The binder covers a largely hydrophobic surface on its target, an SRPBCC family protein from Actinomycetota, where a strand lies beside a helix rich in aromatic side chains. The binder meets this surface with its first and fourth helices.

Target sequence: MSEDETEATGSATTVISKPIGEVFDAISDITRMGEWSPECTAGRWIEGADGPAIGAKFEGDNVASMGPITLKKWTTTSEVTEFEPNETFEFMSAGYTRWRYDFIEREGKTVVTESFSYAPYTGWQGFVYGTVMRRHTSMVKGAQATLDHIKEVLES

Starting binder sequence: DDDDSDELIDLLRTIMDNVRESGIPDAAENLRIFEELIDAVRNPPPTNEAMLRRLAEIRSKVKAEQSKSPYLALAAYIIAGLARFIRRQQ

Structure prediction before any mutation:
Amino acid sequence: MSEDETEATGSATTVISKPIGEVFDAISDITRMGEWSPECTAGRWIEGADGPAIGAKFEGDNVASMGPITLKKWTTTSEVTEFEPNETFEFMSAGYTRWRYDFIEREGKTVVTESFSYAPYTGWQGFVYGTVMRRHTSMVKGAQATLDHIKEVLES
Amino acid sequence: DDDDSDELIDLLRTIMDNVRESGIPDAAENLRIFEELIDAVRNPPPTNEAMLRRLAEIRSKVKAEQSKSPYLALAAYIIAGLARFIRRQQ
Repeated sequence: MSEDETEATGSATTVISKPIGEVFDAISDITRMGEWSPECTAGRWIEGADGPAIGAKFEGDNVASMGPITLKKWTTTSEVTEFEPNETFEFMSAGYTRWRYDFIEREGKTVVTESFSYAPYTGWQGFVYGTVMRRHTSMVKGAQATLDHIKEVLES
Repeated sequence: DDDDSDELIDLLRTIMDNVRESGIPDAAENLRIFEELIDAVRNPPPTNEAMLRRLAEIRSKVKAEQSKSPYLALAAYIIAGLARFIRRQQ
């Protein structure tokens, strides 16, 4: 129970009525992130990568807003850090936030858990990202929304 | 590096871009408030008490505008949060 000394974390889970291979392939294809992420509007493989593999790098274009006010637009560079087909897909975003997907097959359906972790914000970053932008809450809600949208897309 | 106020300045500048792009008639007044906030952050007074006084002065200017601008509402929110942040500093 040393959460104050450890990384900030969050997670979301959903059940998708599709085979695990189909779900895994969709989620690990970061070029589709704009179809379901509330924050990421586009994704692209870079530096010679053309698909998910450990060490593959990609860019994501992102927007954070508060109501009608855009608070930040940015492009991240991310690197795939774990890739086990039908089990795990993980990447490190901007060298700071770890995003991870875990997949379990149950009775012909796929249980997907999306989780993230990052070093807690301190100082001015703590004020800007924690207090003003409420990034942790936004990321928790965004993770659930992403999974809900993936489920909707794949089951349609 | 470890305690860099540039993040706040970047946020304030991004909000100013929203103001410039918004087409509101009172853009100049809104921008002036954010310029004052940036100046206070970049060139802070020597003590926390003096900084809190400067923030109160800027907040008074926001209140005097009495506009329906969402940008000034956000400025007031940021000023209040910044004052609390400063009070927690040593």

The target's strand presents M66, I69, T70 and L71, and its helix presents W124, F127, V128, Y129 and V132. Each variant is compared with the working design, initially the starting binder. All structures and binding effects here are calculated, and only experiments could confirm them.

Variant 1 is D3F's loop substitution paired with one in helix 4, written D3->F/G81->V. Binder D3 has no consistent partner, while G81 just grazes target F127. The result is a predicted loss, with no reliable binding geometry. Valine may crowd a spot where glycine leaves room, but its effect cannot be separated from that of the phenylalanine.

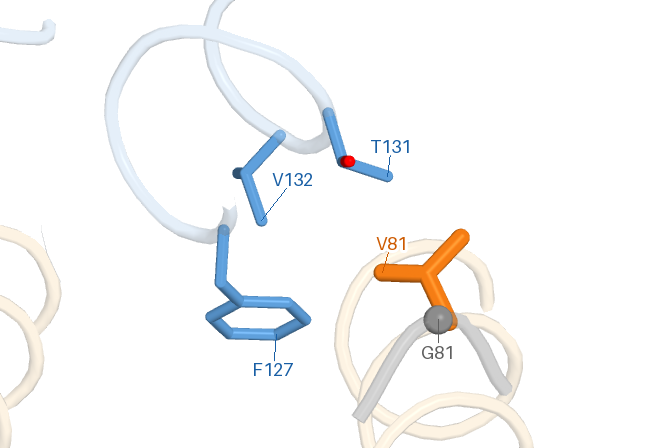
G81->V, with the old residue in gray, the new one in orange, and target F127, T131 and V132 in blue. Here and below, any dashes link polar atoms that lie close in one sampled model; the text goes by what most predictions agree on, which may be fewer bonds.

Variant 2 is L8->R/N18->M/Y77->F. Binder L8 rests against target W124, F127 and V128. N18 touches I69 and hydrogen-bonds to the T70 backbone, while Y77 touches V132 and bonds to the T131 backbone. The modelled interaction gets much weaker, and the binder cannot be placed reliably. Burying a charge and removing hydrogen-bonding groups could both contribute.

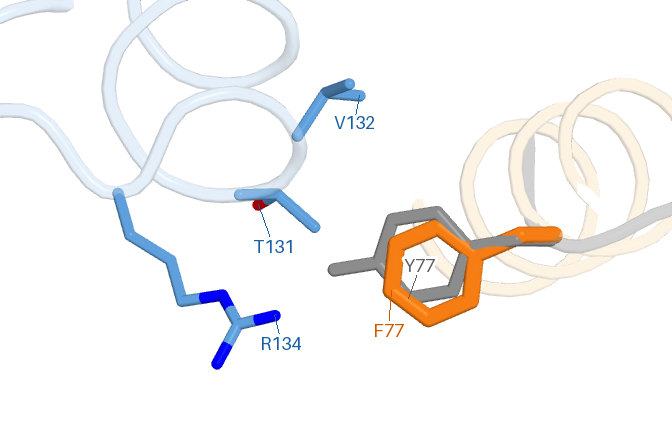
Y77->F, overlaid on the earlier pose, with target T131, V132 and R134.

Variant 3, Y77->V, changes only the tyrosine that meets target T131 and V132. By the model, it is less likely to bind. Its contacts are uncertain, but valine lacks both the ring and the hydroxyl, suggesting that reach, hydrogen bonding or both matter here.

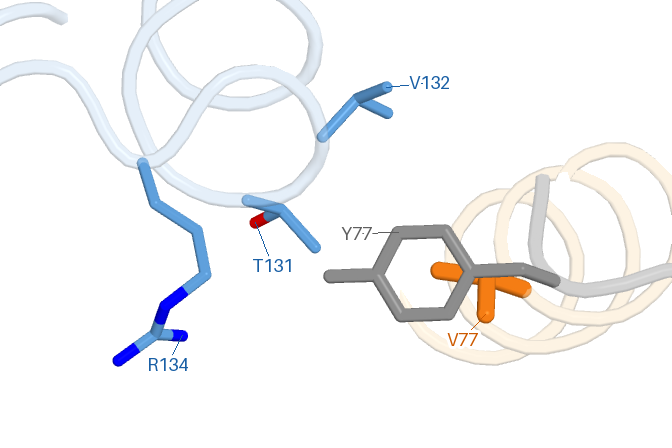
Y77->V beside target T131, V132 and R134.

Variant 4, L82->M, replaces a leucine lying against target W124 and F127. Predicted binding is essentially unchanged, and the working design keeps leucine. Methionine touches the same rings. Binder D4 and I86 gain contact with W124, while F85 loses F127. A flexible hydrophobic side chain of similar size apparently serves about equally well.

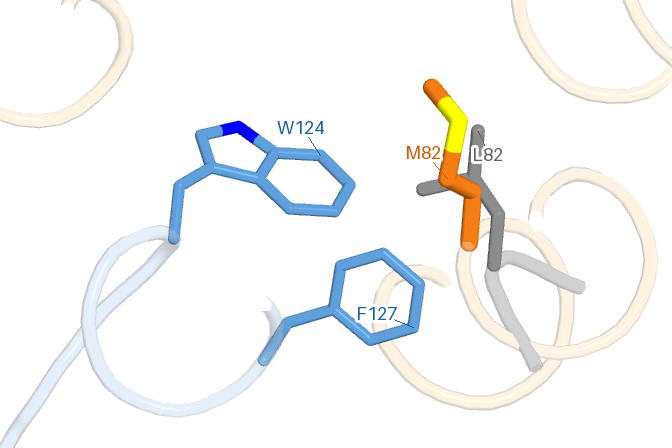
L82->M beside target W124 and F127.

Variant 5 is E7->D/N18->D/G81->I. Binder E7 touches target Q125 and hydrogen-bonds to Y129, N18 bonds to the T70 backbone, and G81 lies near F127. A large predicted loss follows, leaving no dependable pose. Aspartate cannot donate a hydrogen bond as asparagine does, and isoleucine may crowd position 81, though neither explanation is tested alone.

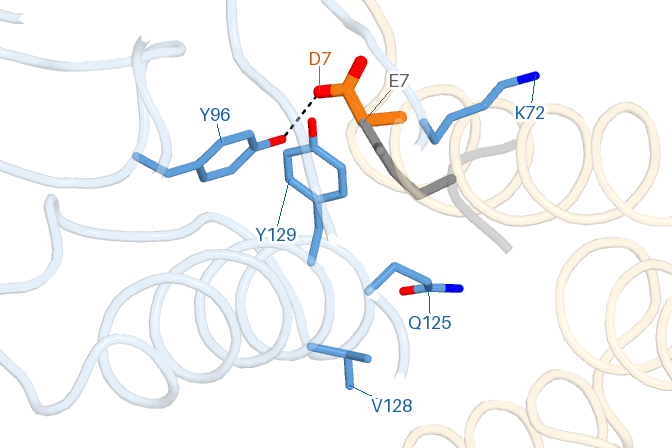
E7->D among target K72, Y96, Q125, V128 and Y129.

In variant 6, D3->L/S5->L/T14->Y, the substitutions affect the free loop residue, a serine against target W124 and a threonine against target L71. The model makes binding much less likely. Tyrosine might be too bulky beside the strand, but without a settled pose the cause remains open.

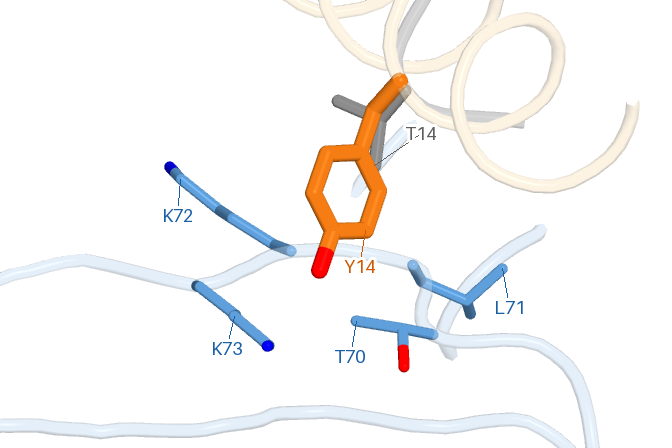
T14->Y, overlaid on the earlier pose, with target T70, L71, K72 and K73.

Variant 7 is D3->E/N18->L/L74->W. Binder D3 has no regular partner, N18 meets target I69 and T70, and L74 leans on I69. The modelled interaction weakens greatly, and its geometry is uncertain. Leucine cannot supply the side-chain hydrogen bond to T70, and tryptophan may fit poorly against the strand.

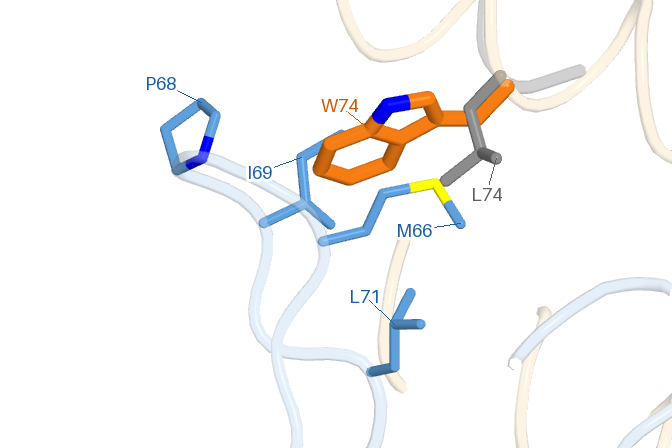
L74->W, overlaid on the earlier pose, with target M66, P68, I69 and L71.

Variant 8 is E7->D/L11->M. Binder E7 contacts target Q125 and Y129, while L11 spans L71 and V132. This brings a large predicted gain and becomes the working design. D7 keeps the hydrogen bond to Y129 and touches V128 instead of Q125. M11 retains the leucine's partners and adds V128. A shorter acid and a longer hydrophobic side chain may seat helix 1 more snugly, although their shares are unknown. E7->D also appears in variant 5, so a combination's loss need not condemn each member.

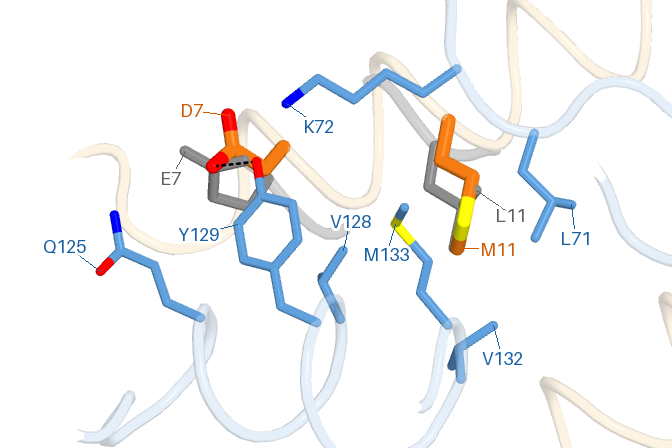
E7->D/L11->M with target L71, K72, Q125, V128, Y129, V132 and M133.

Variant 9, S5->F/L8->V/L82->W, alters residues surrounding target W124. Both leucines also touch F127, and L8 reaches V128. The predicted loss is large, and no clear placement emerges. The added rings may crowd W124, while the shorter valine may leave a gap.

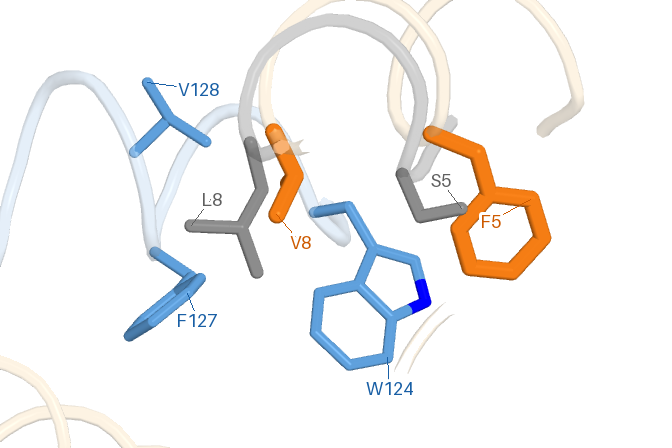
S5->F/L8->V beside target W124, F127 and V128.

Variant 10, N18->Q, lengthens the amide that touches target I69 and bonds to the T70 backbone. The modelled interaction gets stronger, and the substitution is carried forward. Q18 keeps the T70 bond but leaves I69. Elsewhere, binder D3 engages target G123 and W124, while D4 loses W124 and T14 loses L71. The extra length may preserve the hydrogen bond while letting the helix settle differently.

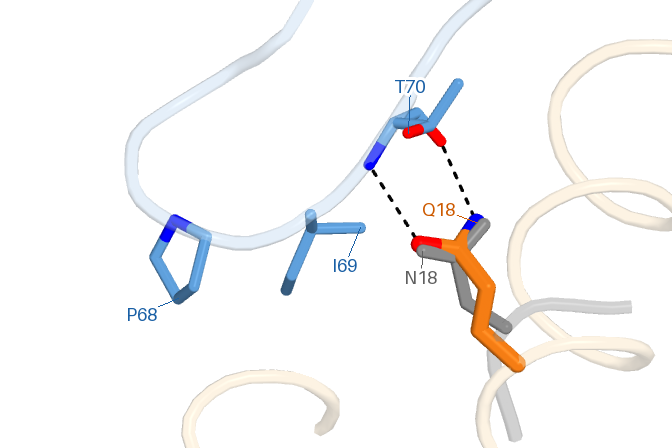
N18->Q beside target P68, I69 and T70.

Variant 11 is D3->L/I15->L/L82->Y. Binder D3 now bonds to the backbone of target W124 and Q125, I15 touches I69 and L71, and L82 meets W124 and F127. By the model, binding is far less likely, with no trustworthy pose. Lost hydrogen bonds, altered branching at position 15 and a bulky polar ring at 82 are all possible causes.

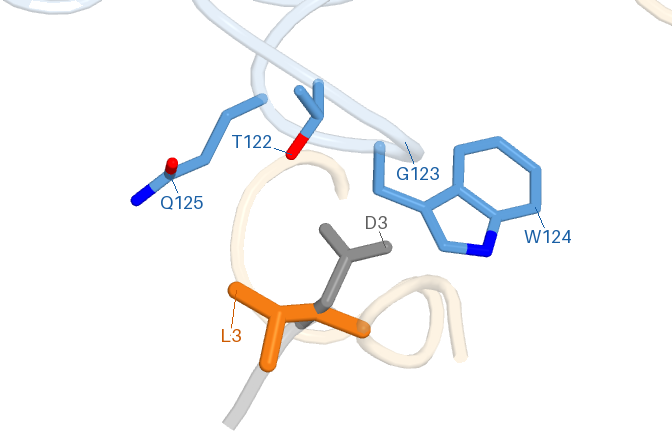
D3->L beside target T122, G123, W124 and Q125.

Variant 12 is D7->Y/L8->G/M11->W. Binder D7 bonds to target Y129, L8 touches F127, and M11 lies among L71, V132 and M133. There is a large predicted loss, and the new contacts cannot be assigned. Glycine removes packing and tends to destabilize helices, while the large rings may not fit.

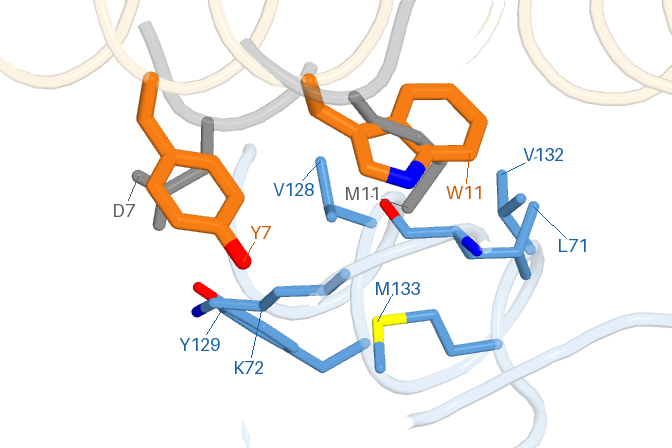
D7->Y/M11->W, overlaid on the earlier pose, with target L71, K72, V128, Y129, V132 and M133.

Variant 13 is D7->F/P70->I/L74->W. Binder D7 meets target V128 and Y129, P70 brushes I69, and L74 rests on M66 and I69. The modelled interaction becomes much weaker. Yet F7 adds target Q125, I70 reaches P68, and W74 adds L71. The hydrogen bonds from position 7 to Y129 and from binder D3 to W124 disappear, suggesting that extra hydrophobic contact need not compensate for lost polar pairing.

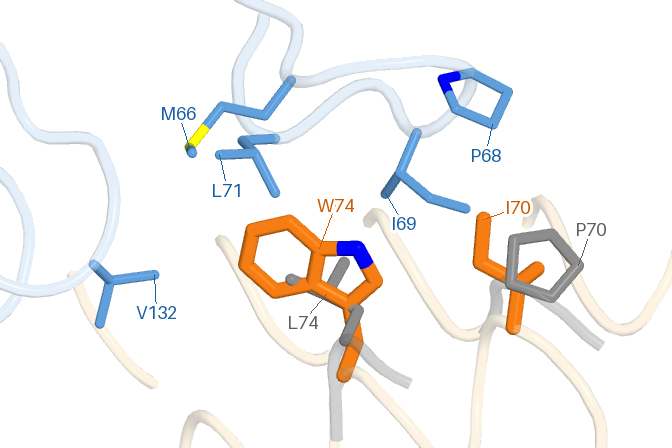
P70->I/L74->W with target M66, P68, I69, L71 and V132.

Variant 14, D3->M/S5->I/L82->I, changes residues that all touch target W124, with D3 bonding to its backbone. The outcome is a large predicted loss. M3 makes no lasting contact, I5 still meets W124, and I82 keeps only F127. Binder I78 also loses target V132. A looser fit along the target's helix is a plausible cause.

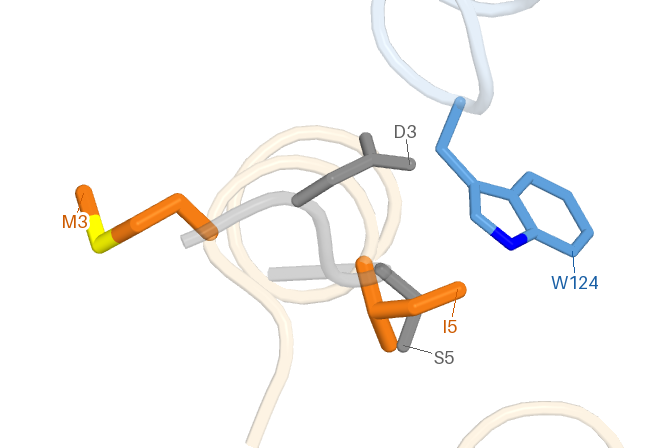
D3->M/S5->I beside target W124, with the old binder overlaid on the new pose.

Variant 15 is Y77->I/F85->R. Binder Y77 touches target M66 and V132 and bonds to R134 and the T131 backbone, while F85 covers G123, W124 and F127. Binding becomes much less likely in the model. I77 has no stable partner, whereas R85 still lies against both rings. The loss at 77 echoes variant 3, although a charge at 85 may also be costly.

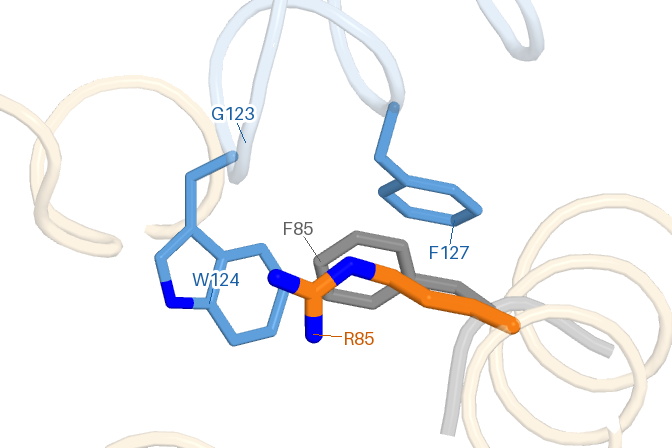
F85->R beside target G123, W124 and F127.

Variant 16 is S5->D/M11->I/R59->L. Binder S5 touches target W124, M11 meets L71, V132 and M133, and R59 in helix 3 has no persistent target contact. A predicted gain makes this the working design. I11 keeps the methionine's partners, while neither D5 nor L59 holds onto the target. Binder T14 regains L71 and Y77 packs against T131, but D3 lets go of G123 and W124, so those contacts appear dispensable. The contacts do not clearly explain the gain.

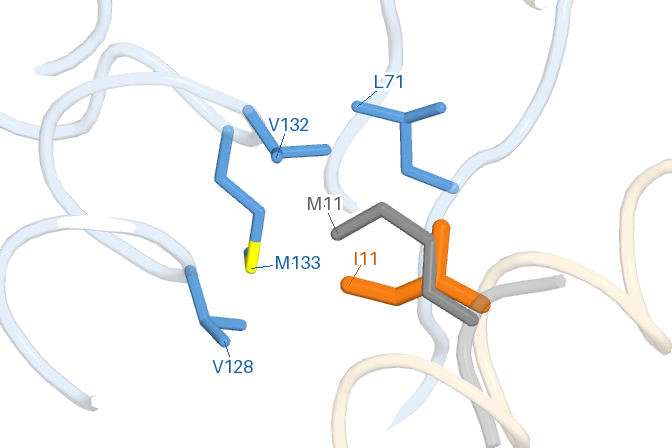
M11->I among target L71, V128, V132 and M133.

The best design overall is variant 16, which carries S5->D/E7->D/L11->I/N18->Q/R59->L. It shows a large predicted gain over the start, and its interface is modelled with confidence.

Final binder sequence: DDDDDDDLIDILRTIMDQVRESGIPDAAENLRIFEELIDAVRNPPPTNEAMLRRLAEILSKVKAEQSKSPYLALAAYIIAGLARFIRRQQ

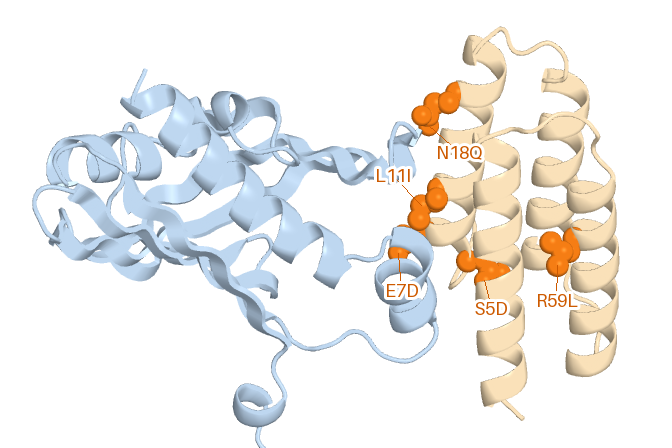
The final complex, with the target in pale blue, the binder in pale orange, and side chains that differ from the start as orange spheres.

The predictions favor a binder with medium-sized hydrophobic side chains at the center of the interface. Position 11, as methionine or isoleucine, bridges target L71 and V132. Binder I15 and L74 cover the strand, flanked by T14 and Y71, while L8, I78, F85 and leucine or methionine at 82 cover the target's helix. Around this core, the predictions favor hydrogen bonds from aspartate at 7 to target Y129, from glutamine at 18 to the T70 backbone, and from tyrosine at 77 to the T131 backbone.

The clearest thing to avoid is a short aliphatic side chain at 77. The predictions also disfavor variants that add large rings at the interface, enlarge G81, replace L8 or remove the amide at 18, although these warnings rest on combined substitutions and are less certain for any one position.